# A minibinder for a bacteriophage T5 Orf172 domain-containing protein

The target is a bacterial protein, the Bacteriophage T5 Orf172 DNA-binding domain-containing protein.

Target sequence: MSDIIYVLTNEAMPGYVKIGKTSTNLEQRIRELSASTSVPMPFTPHYACTVANATFVERQLHDAFGDNRVNPKREFFAIDPERVVAALKLAQIEDITPGHDIVDSPEDQRALDEARERRGRFNFDMVNIPLGAELHFSRDNTITARVIGRTGSESIEFNGRPTSLSAAAQEVLGYRNVVSGTAHWSYEGETLDERRRRMDESE

Starting binder sequence: MSEEEVKEIQKEHRKMIEEYVKENPDATEEEVVEELAPKVMEALRDPTETKESKAAVRMGLEVNGTKVIKERR

Predicted structure:
């Protein structure tokens, strides 16, 4: 009775999703994955569910998102985890997503909390970008967005609609998902992340 | 999405599959997948990725226990 599919994210690898299966205890599996010395942060269980046949479901997901796979030897996909969850909805029997972080120490929890806090604190005042300014998508400067708010889920206008930096980048990439919008939008020839770092260094 | 919303989506797609198979008793799995994939992914907010929509339909057939012909002469 342990046909489980999990969808994991990691704050050290924004924009990537690990899609896997387990036939045993989900939390222990996540702890094992997080304990690898090659992973600097514990994994976050974004979604997990029971299914009728985990081997079949995992194969279908890996095949369906194969164009988003960054390394054929690794089970990591550059895609919004919500797209994977959406594809799983028809196969899921029970949502068993843990309602808590899976960590081995208070230090790990603090690292997660700090990473999440950093991710959520960008605003355009930090980087001296005024309302009305035009941003360019870093990988294609012909794609633009306009700043309409200082921060938040409706801080830019893209394709005529208020949205977030991350949601707009996701739409542009077509495979949905760039977790870090500030890494993919540019102003005056640098990404918003680069600009924030540069302005922080001048202090 | 709540578990209640997921079950309602599953019911809707089960009905869609069953109606199609009833009207097309000779349909193969691939024919069912090709017909329903655009409709399923429209509801799942991914109308453009045919591999994702086909995978979702195949996985839904598994959960629903829908009997389809695997291959026709």
């Amino acid at each position: 009775m342990s046909d489980i599919i999990y969808v994991l994210t990691n704050e050290a690898m924004p924009g990537y999703v690990k899609i896997g299966k387990t036939s045993t205890n989900l939390e222990q599996r996540i702890r094992e994955l997080s304990a690898s010395t090659s992973v600097p942060m514990p994994f976050t269980p974004h979604y997990a569910c029971t299914v009728a046949n985990a081997t079949f479901v995992e194969r279908q997901l890996h095949d369906a998102f194969g164009d988003n796979r960054v390394n054929p030897k690794r089970e990591f996909f550059a895609i919004d985890p919500e797209r994977v969850v959406a594809a799983l909805k028809l196969a899921q029997i029970e949502d068993i997503t843990p309602g808590h972080d899976i960590v081995d120490s208070p230090e790990d929890q603090r690292a997660l909390d700090e990473a999440r806090e950093r991710r959520g604190r960008f605003n355009f005042d930090m980087v001296n970008i005024p309302l009305g300014a035009e941003l360019h998508f870093s990988r294609d400067n012909t794609i633009t967005a306009r700043v309409i708010g200082r921060t938040g889920s409706e801080s830019i206008e893209f394709n005529g609609r208020p949205t977030s930096l991350s949601a707009a980048a996701q739409e542009v990439l077509g495979y949905r998902n760039v977790v870090s919008g500030t890494a993919h939008w540019s102003y005056e020839g640098e990404t918003l992340d680069e600009r924030r770092r540069r302005m922080d260094e001048s202090e | 999405m709540s578990e209640e919303e997921v079950k309602e989506i599953q019911k809707e797609h089960r009905k869609m599959i069953e109606e199609y198979v009833k009207e097309n008793p000779d349909a193969t799995e691939e024919e069912v997948v090709e017909e329903l994939a655009p409709k399923v992914m429209e509801a799942l907010r991914d109308p453009t990725e045919t591999k994702e929509s086909k995978a979702a339909v195949r996985m839904g057939l598994e959960v629903n226990g829908t009997k389809v012909i695997k291959e026709r002469r």

Nothing here is measured in a laboratory: both the structures and the verdicts on the edits are computed predictions.

## Along the binder's helices

Trial 1, Glu3His/Arg58Gly, is predicted to weaken binding relative to the incumbent, the best design so far, which at this point is the starting binder. The edits remove a negative charge from helix 1 and a positive charge from helix 3, where glycine may also loosen the helix. Neither design has a reliable placement on the target, so contacts cannot explain the result.

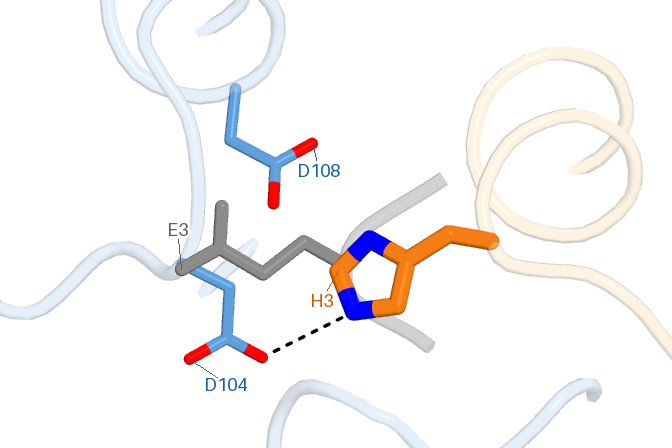
Glu3His near target Asp104 and Asp108, with the old binder laid onto the new pose, the old side chain gray, the new one orange and target residues blue. In every panel, a dashed line is a polar contact in that particular model; the text follows the consensus of the predictions, so the two can differ.

With Ala55Leu/Met59Gln in trial 2, predicted affinity is lower. Helix 3 gains bulk at one position and trades a nonpolar side chain for an amide a turn later. The binder's placement is again too uncertain to show which change matters.

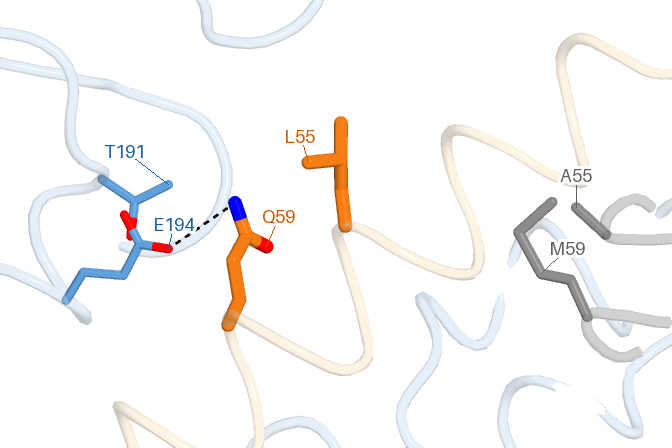
Met59Gln and Ala55Leu with target Thr191 and Glu194, the old binder laid onto the new pose.

Trial 3 makes His13Met/Met59Ala, and predicted affinity falls. No dependable contacts emerge. This trial and the previous one both give up binder Met59, hinting that its long nonpolar side chain is useful, although each includes another edit.

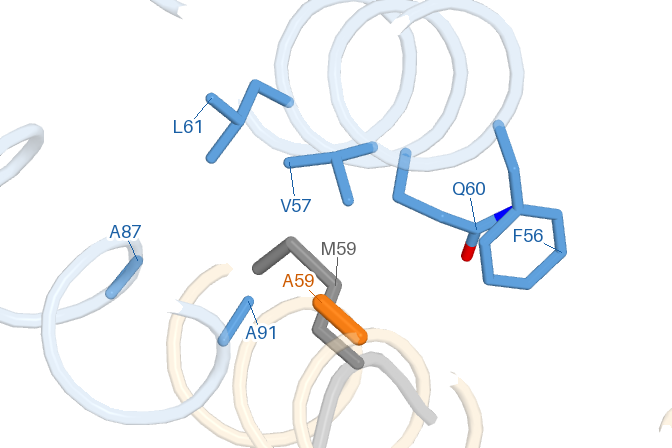
Met59Ala with target Phe56, Val57, Gln60, Leu61, Ala87 and Ala91.

Gln10Asn/Leu44Phe, in trial 4, is expected to weaken binding. It shortens an amide side chain in helix 1 and adds an aromatic ring to helix 2, with no trustworthy interface to reveal the cause.

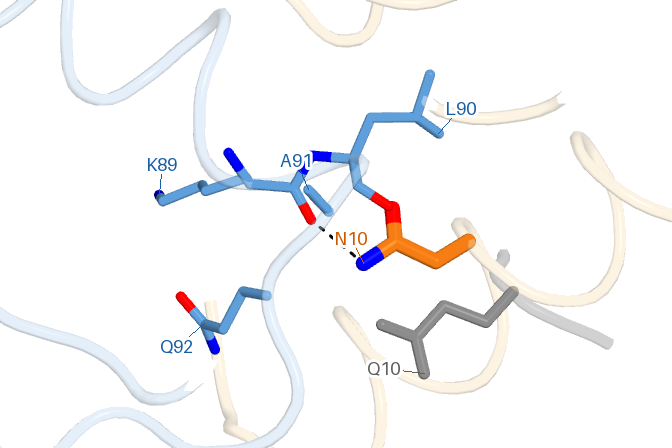
Gln10Asn with target Lys89, Leu90, Ala91 and Gln92.

In trial 5, Gln10Met/Val63Ile lowers predicted affinity. Methionine keeps roughly the reach of glutamine but lacks its amide, while isoleucine slightly enlarges a side chain in helix 3. The binder's position remains unresolved.

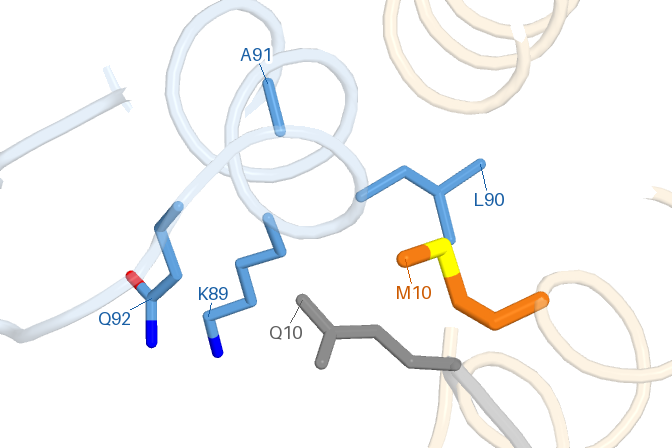
Gln10Met with target Lys89, Leu90, Ala91 and Gln92.

Trial 6, Lys51Leu/Arg58Tyr, is predicted to weaken binding. Both edits strip positive charge from helix 3, which might matter against an acid-rich target, but there are no reliable contacts to support that inference.

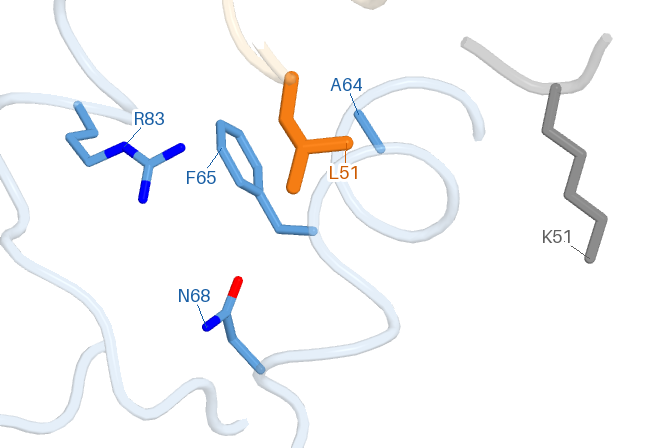
Lys51Leu with target Ala64, Phe65, Asn68 and Arg83, the old binder laid onto the new pose.

For Gln10Tyr/Lys51His in trial 7, predicted affinity is lower too. Rings replace flexible polar side chains in helices 1 and 3, and whether they fit poorly cannot be read from so uncertain a complex.

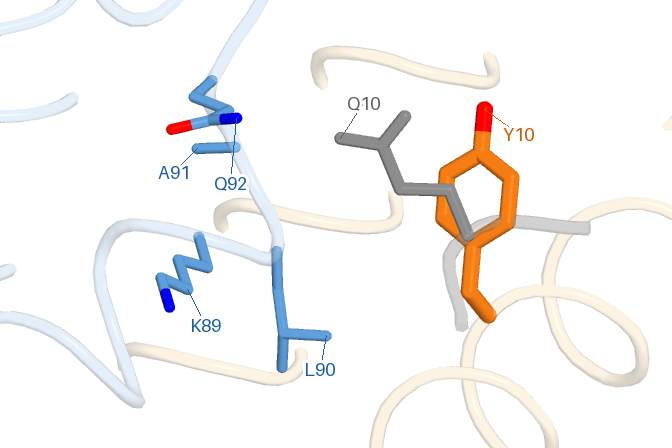
Gln10Tyr with target Lys89, Leu90, Ala91 and Gln92.

Trial 8 introduces Glu3Arg/Gln10Asp and lowers predicted affinity, again without a settled interface. Asparagine, methionine, tyrosine and aspartate have now all fared worse at binder position 10. This suggests a preference for glutamine, though none was tried alone.

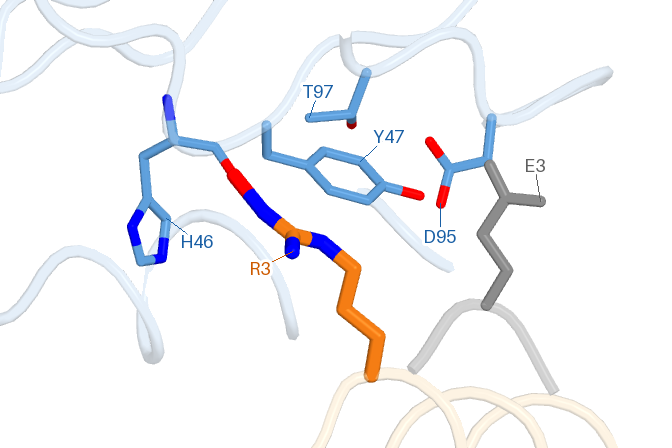
Glu3Arg with target His46, Tyr47, Asp95 and Thr97, the old binder laid onto the new pose.

Glu52Asp/Ala56Asp, in trial 9, is predicted to weaken binding. It shortens one acid in helix 3 and adds another in place of alanine. Aspartate suits helices poorly and is costly to bury, but with the placement unclear these are only possible causes.

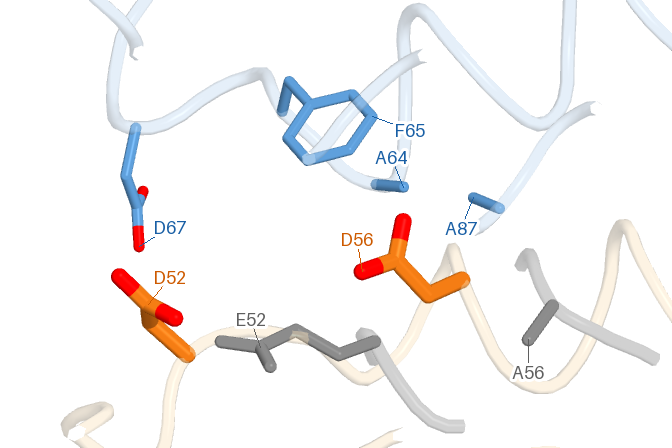
Glu52Asp and Ala56Asp with target Ala64, Phe65, Asp67 and Ala87, the old binder laid onto the new pose.

In trial 10, Glu3Asp/Val6Ile leaves predicted affinity essentially unchanged. Both helix 1 edits are conservative, one shortening an acid and the other extending a branched nonpolar side chain. No dependable interface appears, and the pair is not kept.

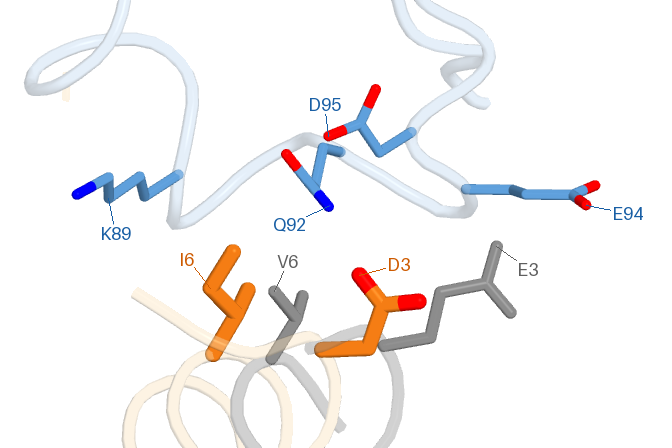
Val6Ile and Glu3Asp with target Lys89, Gln92, Glu94 and Asp95.

Trial 11 makes Val6Glu/Gly60Leu, and predicted affinity is lower. Helix 1 gains a charge, and helix 3 gains bulk where it had no side chain. Contacts again offer no explanation, and the starting binder remains the incumbent.

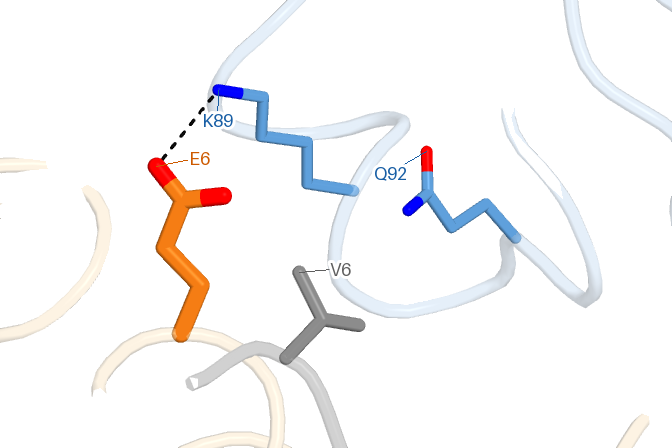
Val6Glu with target Lys89 and Gln92.

## Binder positions 62 and 63

Trial 12, Val6Ile/Glu62Tyr, is predicted to strengthen binding greatly. The binder previously had no well-defined place on the target. Now Ile6 in helix 1 rests against target Lys89, while Tyr62 in helix 3 lies against target Ala52, Asn53 and Phe56 and forms a hydrogen bond with Asn53.

Tyrosine suits this junction of loop and helix on the target because it offers both a broad ring for nonpolar contact and a hydroxyl for hydrogen bonding. Since Val6Ile brought no gain alongside Glu3Asp in trial 10, Tyr62 is the likelier cause, but it is never tested alone. Both edits are carried forward in the new incumbent.

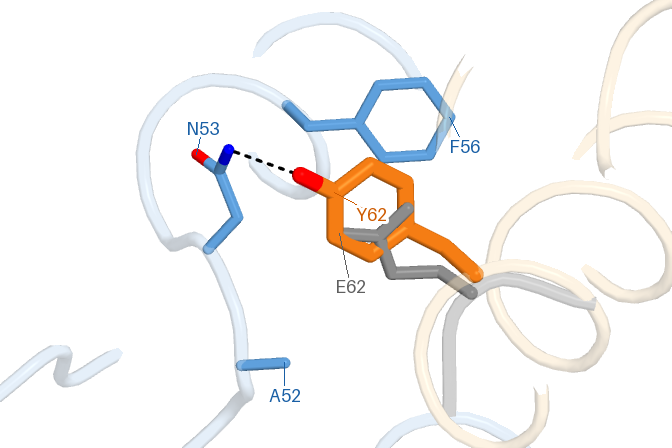
Glu62Tyr with target Ala52, Asn53 and Phe56.

With Glu49Ser/Val63Arg in trial 13, predicted affinity is much higher again. Binder position 49 lies in a loop and has no persistent contact with the target as either residue. In helix 3, Val63 sat against target Ala52, Ala91 and Ile93. Arg63 keeps only Ala91 of these but adds a hydrogen bond to the backbone of target Gln92, and binder Met59 gains contact with Ala91.

Arginine can lay its hydrocarbon stem over a small nonpolar residue while its tip reaches an exposed backbone carbonyl. That is a plausible source of the gain, although removing the charge at position 49 could also contribute. This design becomes the incumbent, with both edits retained.

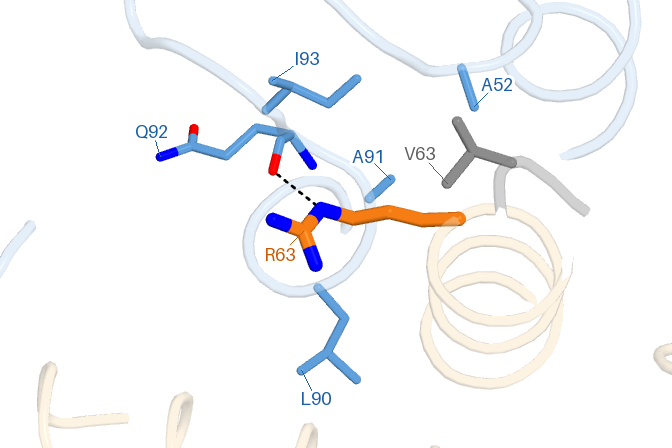
Val63Arg with target Ala52, Leu90, Ala91, Gln92 and Ile93.

Glu3Asn/Tyr62Ile, in trial 14, is predicted to weaken binding sharply. Binder Glu3 only grazed target Asp140, and Asn3 has no lasting partner. Ile62 still meets target Phe56 but loses Ala52 and Asn53, including the hydrogen bond. Elsewhere, binder Gln10 no longer nestles against target Leu90.

The larger change in contacts is at position 62, suggesting that a nonpolar side chain alone cannot replace the reach and hydrogen bonding of tyrosine. The accompanying edit prevents a firm assignment, and neither is kept.

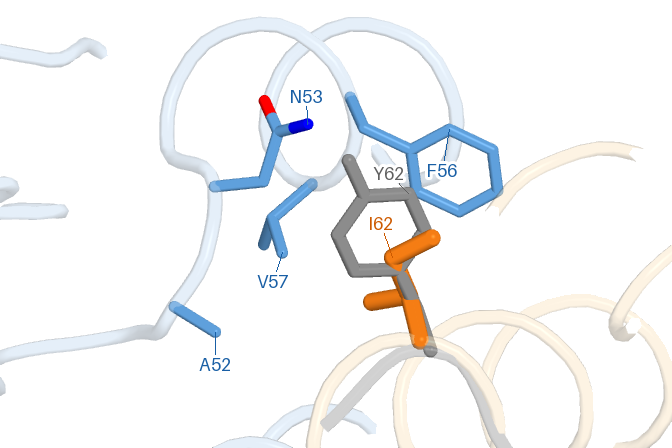
Tyr62Ile with target Ala52, Asn53, Phe56 and Val57.

## Around target Leu90, Ala91 and Gln92

Trial 15 makes His13Phe/Arg63Asp, and predicted affinity is much lower. In helix 1, Phe13 settles against target Leu90, which His13 only brushed. Asp63 stays beside target Ala91 but loses the hydrogen bond to the Gln92 backbone. Further away, binder Gln10 loses its packing with target Leu90, binder Met59 with target Ala91, and binder Tyr62 with target Ala52.

Aspartate is short and cannot donate a hydrogen bond to a carbonyl, while the phenylalanine ring may displace Gln10 from Leu90. Either could unsettle the interface, so a new nonpolar contact is no guarantee of improvement. The incumbent stands.

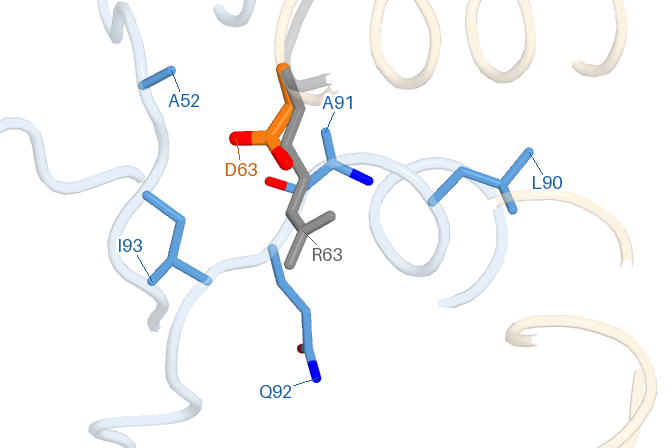
Arg63Asp with target Ala52, Leu90, Ala91, Gln92 and Ile93.

In trial 16, Gln10Arg/Gly60Met is predicted to weaken binding substantially. Binder Gln10 lay against target Leu90 and hydrogen-bonded to its backbone, whereas Arg10 bonds to the backbone of target Gln92 instead. Binder Gly60 only skimmed target Leu90 and Ala91. Met60 now presses on Leu90, as does binder Ile6.

Glutamine may have just the length and polarity that Leu90 accommodates, in keeping with the earlier replacements at position 10. Glycine may leave room for a close approach, since leucine and methionine at position 60 both occur in designs that fare worse. The two effects cannot be separated, and both edits are dropped.

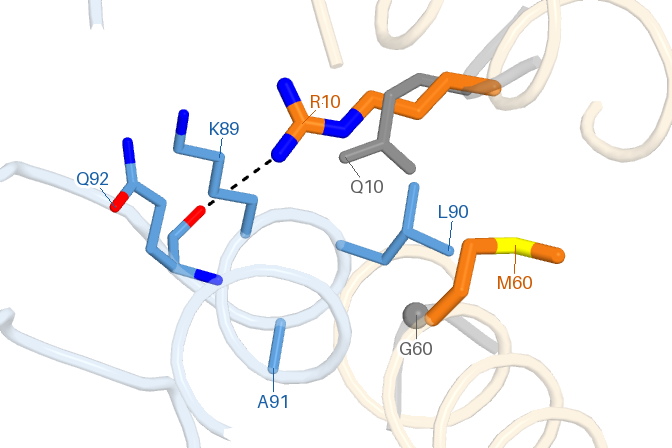
Gln10Arg and Gly60Met with target Lys89, Leu90, Ala91 and Gln92.

## The whole interface

The best design is that of trial 13, carrying Val6Ile/Glu49Ser/Glu62Tyr/Val63Arg. Its predicted affinity is far higher than that of the starting binder, and its interface is modelled with confidence.

Final binder sequence: MSEEEIKEIQKEHRKMIEEYVKENPDATEEEVVEELAPKVMEALRDPTSTKESKAAVRMGLYRNGTKVIKERR

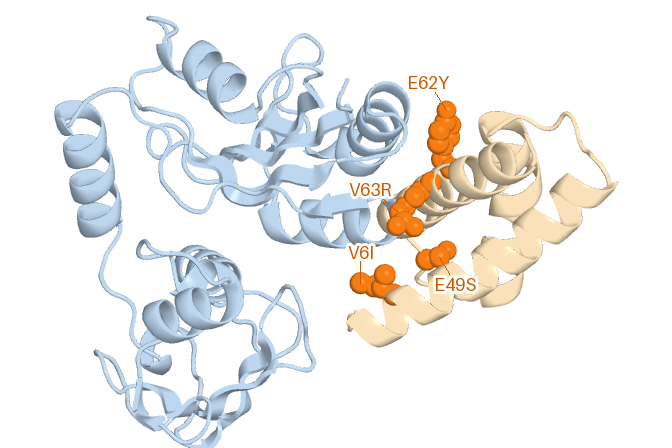
The final complex, with the target pale blue, the binder pale orange and side chains that differ from the start shown as orange spheres.

The predictions favor a binder that lays helix 3 across the target's helical surface. At the center, binder Met59 supplies a long, flexible nonpolar side chain to target Val57, Gln60, Leu61, Ala87 and Ala91. Beside it, the small binder residues Ala55 and Ala56 fit against target Gln60 and Ala87 respectively, and binder Arg58 hydrogen-bonds to target Gln60. At the start of the helix, binder Lys51 meets target Ala64, while binder Glu52 lies against target Phe65 and forms a salt bridge with Arg83. These roles rest mainly on the final model, since the edits at these positions came before any reliable placement.

The strongest evidence concerns the other end of helix 3. Binder position 62 favors an aromatic side chain that can hydrogen-bond, covering target Ala52, Asn53 and Phe56. Position 63 favors a long hydrogen-bond donor that crosses target Ala91 to reach the Gln92 backbone. Binder Thr66 and, from helix 2, Val33 add contact with target Ala52 and Phe56 respectively. From helix 1, nonpolar Ile6 and Ile9 meet target Lys89 and Leu90, and the amide of binder Gln10 bonds to the Leu90 backbone.

With the caution that every trial pairs two edits, the predictions argue against replacing binder Gln10, Arg58 or Met59, adding bulk at position 60, putting aspartate at 56 or 63, or reducing Tyr62 to a purely aliphatic side chain.